Interviewer: What is the target?

Designer: A DUF3006 domain-containing protein from Eubacteriales, possibly just one domain of it. The site centers on a strand, with neighboring strands and loops alongside. All structures and binding effects here are computed predictions, not measurements.

Interviewer: The target sequence is: MQKTYTVIEIYEADFGCEERPEGQETMVGIRLKAEDGEEIHRQEADAELYAQNINEGDKVIFIEGRIEKQC

The starting binder, a nanobody, is: QVQLVESGGGLVQAGGSLRLSCAASGRTSSIYNMGWFRQAPGKEREFVAAIILSGGSTYYADSVKGRFTISRDNAKNTVYLQMNSLKPEDTAVYYCAADSYYNLGSTNEDLYAYWGQGTQVTVSS

This is the structural model for those sequences.
Amino acid sequence: MQKTYTVIEIYEADFGCEERPEGQETMVGIRLKAEDGEEIHRQEADAELYAQNINEGDKVIFIEGRIEKQC
Amino acid sequence: QVQLVESGGGLVQAGGSLRLSCAASGRTSSIYNMGWFRQAPGKEREFVAAIILSGGSTYYADSVKGRFTISRDNAKNTVYLQMNSLKPEDTAVYYCAADSYYNLGSTNEDLYAYWGQGTQVTVSS
């Protein structure tokens, strides 16, 4: 059974002042918290979060490294 | 795409040592985390150890702390698991795993996108 995380914060990934390399997806930072107190910071593709309508407060799981919104 | 190949498994007497290797190839510049999981016969796969490649931070399952050491080769995309003081309950297929996304301190296997084929470790009493 996959572990459920709550999205606590979605924030700009810090690349300093450097431009994103050509062809690379825009990445954002995401802070997640599980019921057991585990807290994770990950980078996720902004397009993926948008496509699934994943926002702060939502519940998510991971399947083979891929984030999925829980209904 | 990233490919992971484990090596170093085998048969060893209780109290002995083995060193596992996991070599990553392909688009390895985007790998941020590498780790080891294991699955004993009839059991769920469980976390063993992980290393964050950028800072070298390491994490271990309680059952292996003090006996196993994860490390990396800075010149290669290779991580090692040094297993000392082996016990029969360490018998399992050991899998290397890697993630192209930055993860701080997670032992959850569902976060890992890439997996090796596994290498058998058998510890006889």

How are residues numbered?

Designer: Sequentially along each chain. Changed residues are the binder's, in CDR3 unless noted, and the partners they touch are the target's. Each variant builds on the running best and is compared with it.

Interviewer: What about Tyr101→Arg + Tyr102→Phe + Asn103→Gln?

Designer: Tyr101 rests against Met27, Arg42 and Gln43, Tyr102 touches Gln43, and Asn103 hydrogen-bonds to Arg42. The trio is expected to help and becomes the running best. Arg101 forms a salt bridge with Glu44, Phe102 adds a backbone hydrogen bond with Gln43, and Gln103 still bonds to Arg42. The new bonds may outweigh repulsion between Arg101 and Arg42.

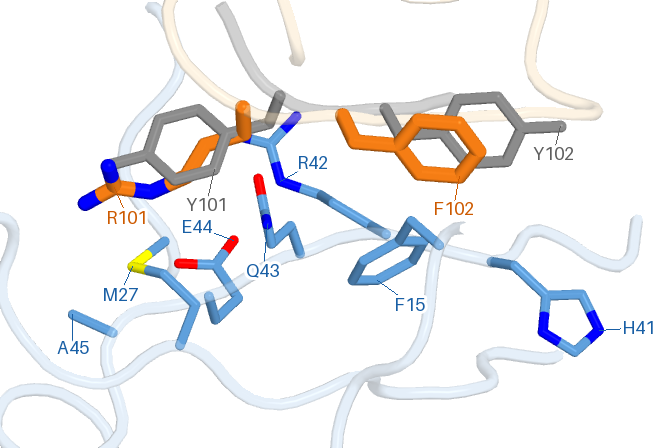
Tyr101→Arg + Tyr102→Phe near target Arg42, Gln43 and Glu44, with old side chains gray, new ones orange and target residues blue. In every panel, a dashed line is a polar contact in that particular model; the description keeps to bonds found in a majority of the models.

Interviewer: And Phe102→Lys + Gly105→Met + Asn108→Tyr?

Designer: Phe102 lies against Gln43, Gly105 grazes Glu38 and Glu39, and Asn108 hydrogen-bonds to Tyr5. The calculation strongly disfavors this variant. No reliable binding arrangement emerges, so the cause is unclear.

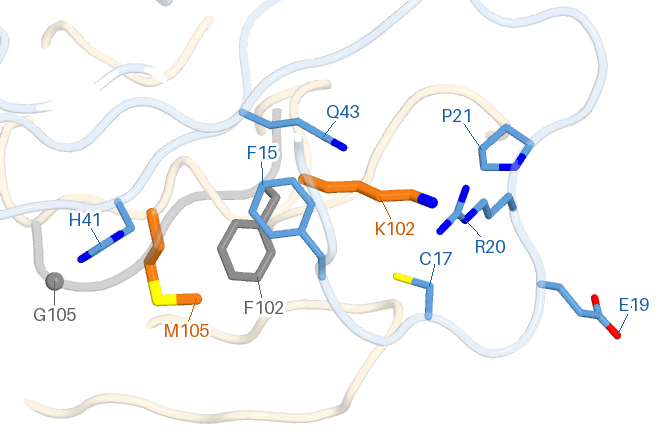
Phe102→Lys + Gly105→Met, overlaid on the earlier pose, near target Phe15, His41 and Gln43.

Interviewer: How does Phe102→Tyr + Leu104→Phe + Asp110→Glu fare?

Designer: Phe102 pairs backbones with Gln43, Leu104 with His41, and Asp110 with Glu64 and Gly65 while touching Phe62. The set is expected to hurt. Its placement is uncertain, leaving no contacts to interpret.

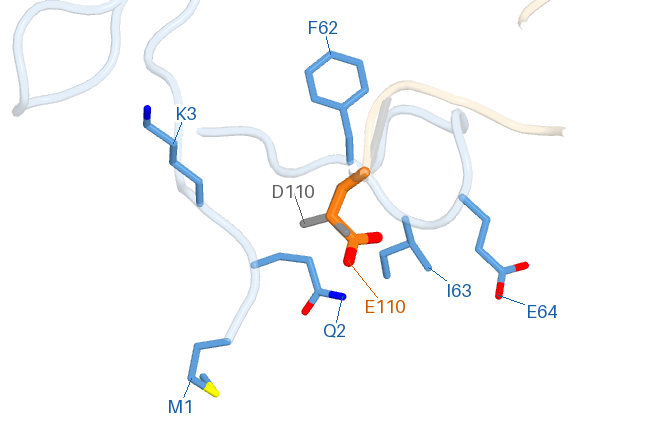
Asp110→Glu near target Lys3, Phe62 and Glu64.

Interviewer: What of Leu111→Lys + Ala113→Leu?

Designer: Leu111 nestles against Ile40, Arg42 and Phe62, while Ala113 skims Glu64 and Gly65. The pair is predicted to destabilize the complex greatly, with no dependable docking. Lysine's charge may suit that largely greasy patch poorly.

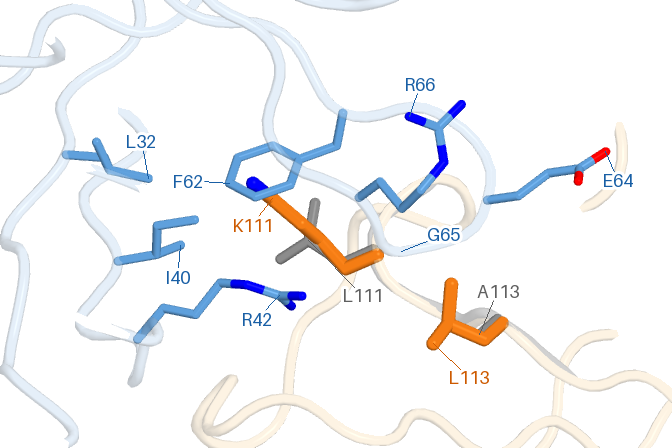
Leu111→Lys + Ala113→Leu, overlaid on the earlier pose, near target Ile40, Arg42 and Phe62.

Interviewer: And Tyr32→Asp + Thr107→Arg?

Designer: Tyr32, in CDR1, brushes Gln43, and Thr107 has a backbone hydrogen bond to Glu38. The calculation favors the pair, so both carry forward. Asp32 has no lasting partner and Arg107 keeps the bond, while Ser106 loses its bond to Glu38 and Leu111 leaves Arg42. Positive charge near Glu38 may help, though no salt bridge appears.

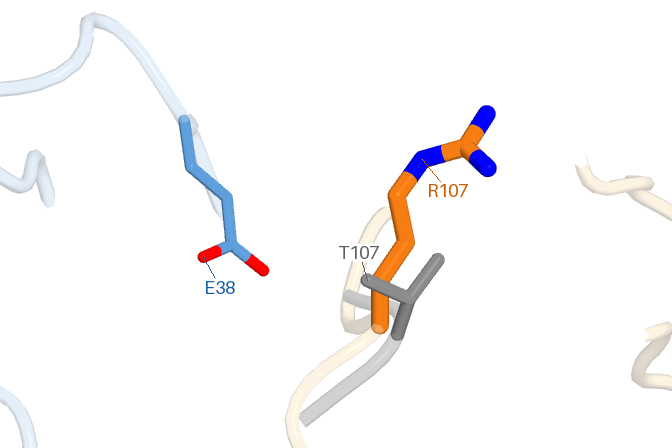
Thr107→Arg beside target Glu38.

Interviewer: What happens with Leu104→Tyr + Ser106→Glu + Arg107→Ile?

Designer: Leu104 bonds to His41, Ser106 touches Ile40, and Arg107 bonds to Glu38. This is expected to hurt. Tyr104 leans on His41 and Glu106 forms a salt bridge with Lys3, but Glu106 also approaches Asp36 and Glu38, and Ile107 loses contact. Repulsion and the lost bond plausibly outweigh the gains.

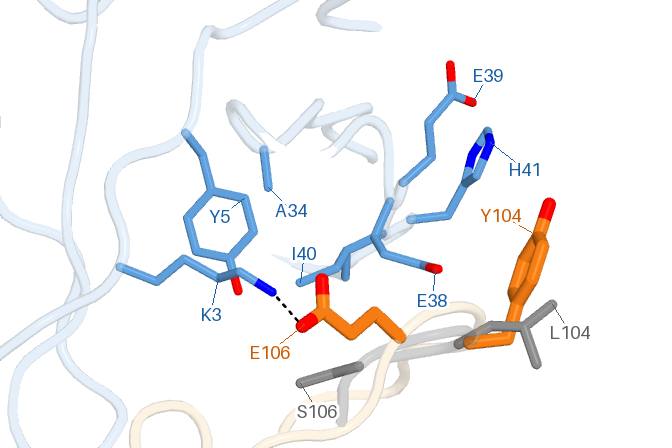
Ser106→Glu + Leu104→Tyr near target Lys3, Glu38 and His41.

Interviewer: And Ser106→Leu + Asp110→Phe?

Designer: Ser106 sits against Ile40, and Asp110 against Phe62, with backbone bonds to Glu64 and Gly65. The variant is heavily disfavored by the calculation and finds no convincing placement. Either larger side chain might crowd the interface.

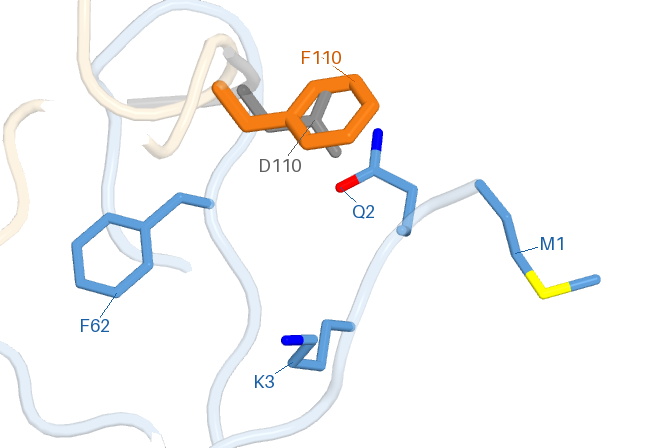
Asp110→Phe near target Gln2, Lys3 and Phe62.

Interviewer: What about Leu104→Phe alone?

Designer: Leu104 pairs its backbone with His41. The change is predicted to stabilize the complex and is kept. Phe104 makes the same bond, so the contacts don't explain the gain.

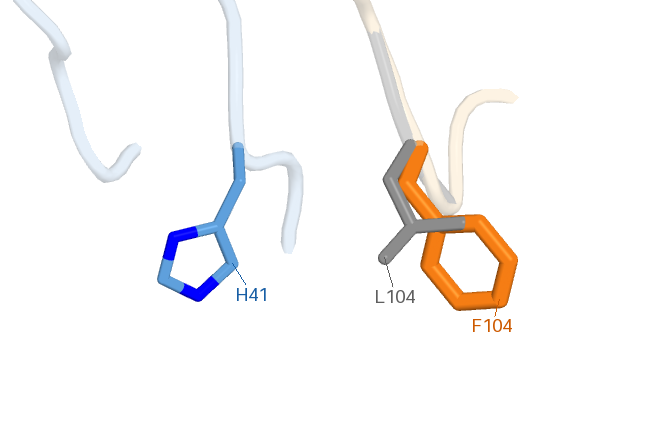
Leu104→Phe beside target His41.

Interviewer: And Ser106→Ala?

Designer: Ser106 rests on Ile40. Alanine is expected to help and joins the running best. It only grazes Ile40, but Leu111 regains contact with Arg42. Shedding a hydroxyl that no longer bonds to the target may let the loop settle.

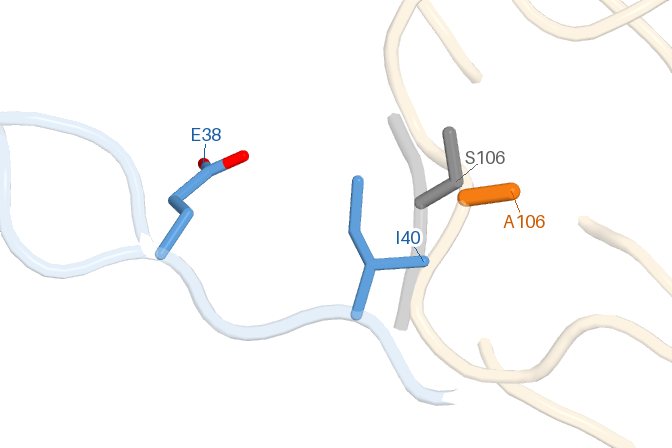
Ser106→Ala near target Glu38 and Ile40.

Interviewer: How about Phe102→His + Gln103→Glu + Tyr112→Ser?

Designer: Phe102 touches Phe15 and Gln43, Gln103 bonds to Arg42, and Tyr112 skims Glu64 and Gly65. Together they are expected to hurt badly. No trustworthy arrangement results, though losing two aromatic rings could contribute.

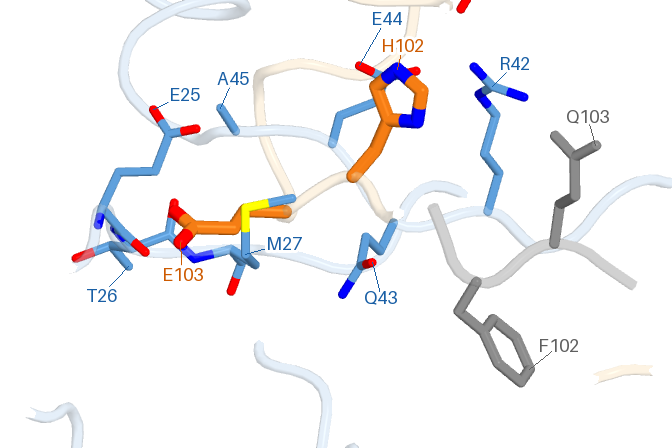
Phe102→His + Gln103→Glu, overlaid on the earlier pose, near target Arg42, Gln43 and Glu44.

Interviewer: And Ser54→Asp + Phe104→Leu?

Designer: Ser54, in CDR2, has no regular partner, and Phe104 bonds to His41. Predicted binding is essentially unchanged, so the running best stays. Asp54 finds no partner either, and Leu104 preserves the backbone bond.

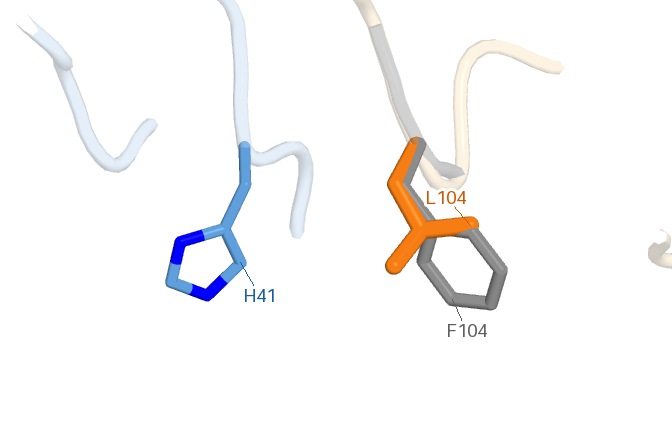
Phe104→Leu beside target His41.

Interviewer: What about Gly55→Ser + Phe104→Leu?

Designer: Gly55, also in CDR2, makes no lasting contact, and Phe104 bonds to His41. This pair is favored by the calculation and carries forward. Ser55 has no steady partner, Leu104 keeps the bond, and Asn108 now touches Lys3. Since the same reversal was neutral alongside Asp54, the CDR2 changes may matter indirectly.

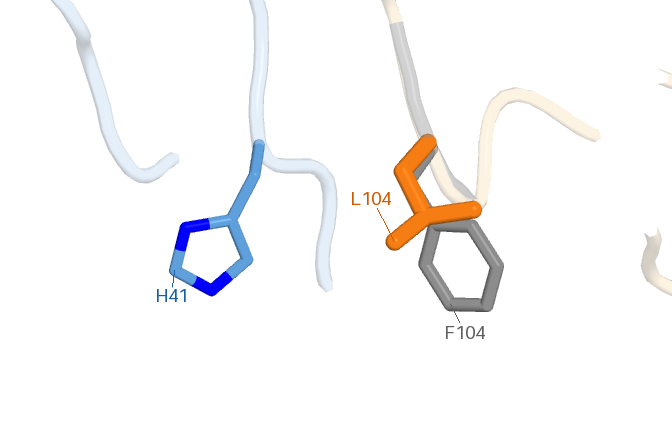
Phe104→Leu next to target His41.

Interviewer: And Arg101→Asp?

Designer: Arg101 lies against Met27 and Arg42 and forms a salt bridge with Glu44. The change is predicted to destabilize the complex severely, leaving no credible docking. Aspartate probably repels Glu44 and is too short to cover Met27.

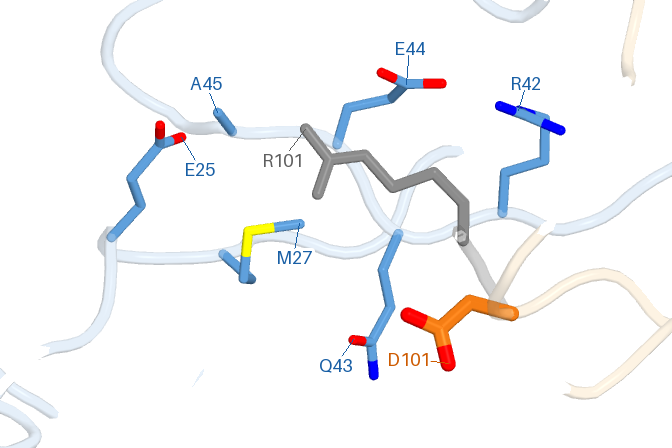
Arg101→Asp near target Met27, Arg42 and Glu44.

Interviewer: What does Asp110→Gln + Tyr112→Arg do?

Designer: Asp110 touches Phe62 and pairs backbones with Glu64 and Gly65, which Tyr112 just brushes. The calculation strongly disfavors it. Gln110 keeps those contacts and adds Gln2, and Arg112 remains peripheral, but the binder shifts position. Either change might disturb the loop's shape.

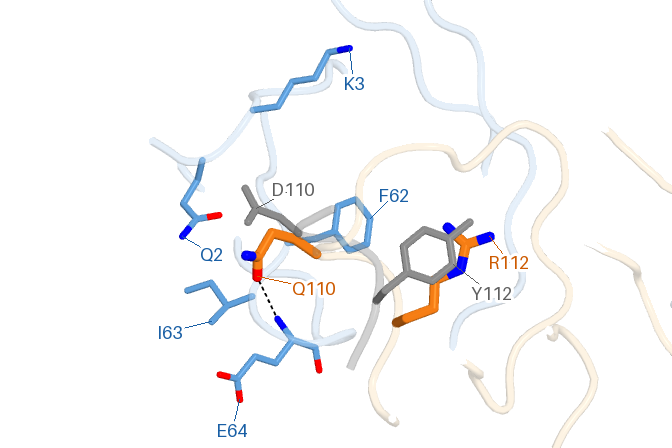
Asp110→Gln + Tyr112→Arg near target Gln2, Phe62 and Glu64.

Interviewer: And Phe102→His + Ala106→Asn?

Designer: Phe102 lies against His41 and Gln43, while Ala106 grazes Glu38 and Ile40. The pair is expected to hurt considerably. His102 trades His41 for Phe15, and Asn106 loses contact. Despite some gains elsewhere, Arg101 leaves Met27, Arg107 leaves Glu38 and Asn108 leaves Lys3, suggesting a poorer fit along the loop.

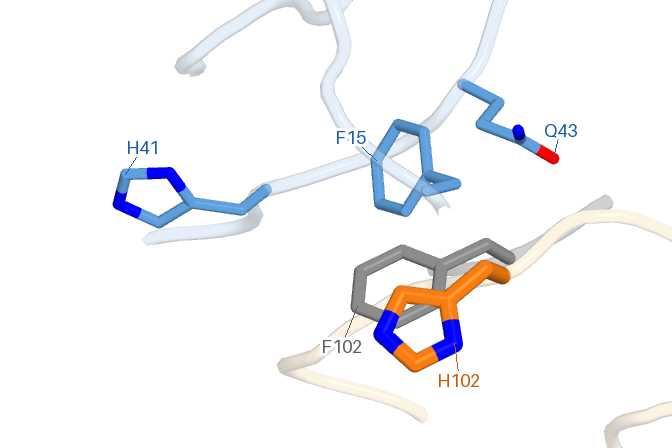
Phe102→His near target Phe15, His41 and Gln43.

Interviewer: How does Leu104→Met + Arg107→Trp + Asn108→Glu fare?

Designer: Leu104 bonds to His41, Arg107 to Glu38, and Asn108 to Tyr5 while touching Lys3. A large destabilization is predicted. Met104 keeps its bond and Glu108 forms a salt bridge with Lys3, but the bonds from positions 103, 107 and 108 to Arg42, Glu38 and Tyr5 disappear. Repulsion between Glu108 and Glu38 probably adds to the cost.

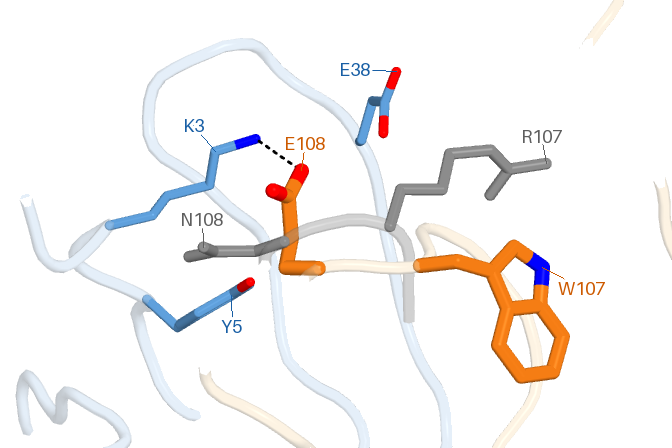
Asn108→Glu + Arg107→Trp near target Lys3, Tyr5 and Glu38.

Interviewer: And Tyr112→Gly?

Designer: Tyr112 has only glancing contact with Glu64 and Gly65. Glycine is expected to hurt greatly, and no reliable arrangement remains. Such light contact hardly explains that. The ring may instead support CDR3's shape, which flexible glycine would loosen.

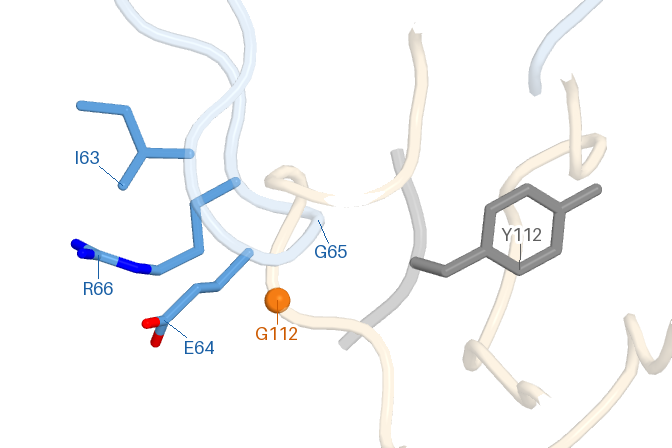
Tyr112→Gly, overlaid on the earlier pose, near target Glu64 and Gly65.

Interviewer: Which design is best overall?

Designer: The one carrying Tyr32→Asp + Gly55→Ser + Tyr101→Arg + Tyr102→Phe + Asn103→Gln + Ser106→Ala + Thr107→Arg. The calculation favors it far above the start, with a confidently modelled interface.

Its sequence is: QVQLVESGGGLVQAGGSLRLSCAASGRTSSIDNMGWFRQAPGKEREFVAAIILSSGSTYYADSVKGRFTISRDNAKNTVYLQMNSLKPEDTAVYYCAADSRFQLGARNEDLYAYWGQGTQVTVSS

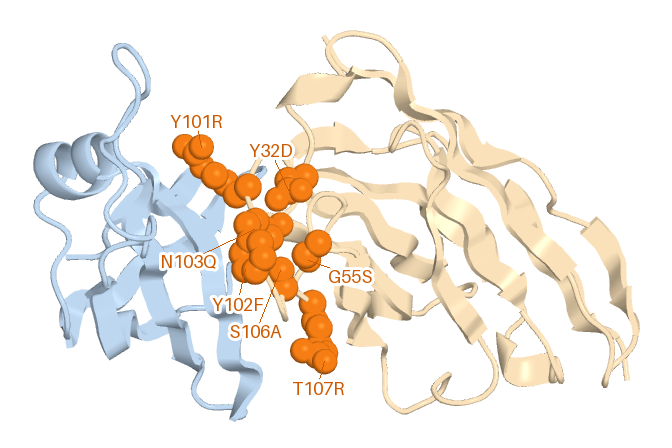
The whole final complex, target pale blue and binder pale orange, with side chains that differ from the start as orange spheres.

Interviewer: So what does this target want?

Designer: The predictions favor a CDR3 lying along the target's Glu38 to Glu44 strand. On the binder, Asp99 and Gln103 supply an acid and a hydrogen bond for Arg42, while long, positive Arg101 reaches Met27 and Glu44. Aromatic Phe102 covers His41 and Gln43. Position 104 bonds through its backbone and accepts leucine or phenylalanine.

Further along, they favor small Ala106, Arg107 by Glu38, neutral polar Asn108 for Tyr5, short Asp110 beside Phe62, hydrophobic Leu111 against Tyr5, Ile40 and Phe62, and tyrosine at 112.

They disfavor an acid at 101 and glycine at 112. Less certainly, since these changes came in groups, they argue against acids near the target's Glu38, larger residues at 106 or 110, and charge at 111.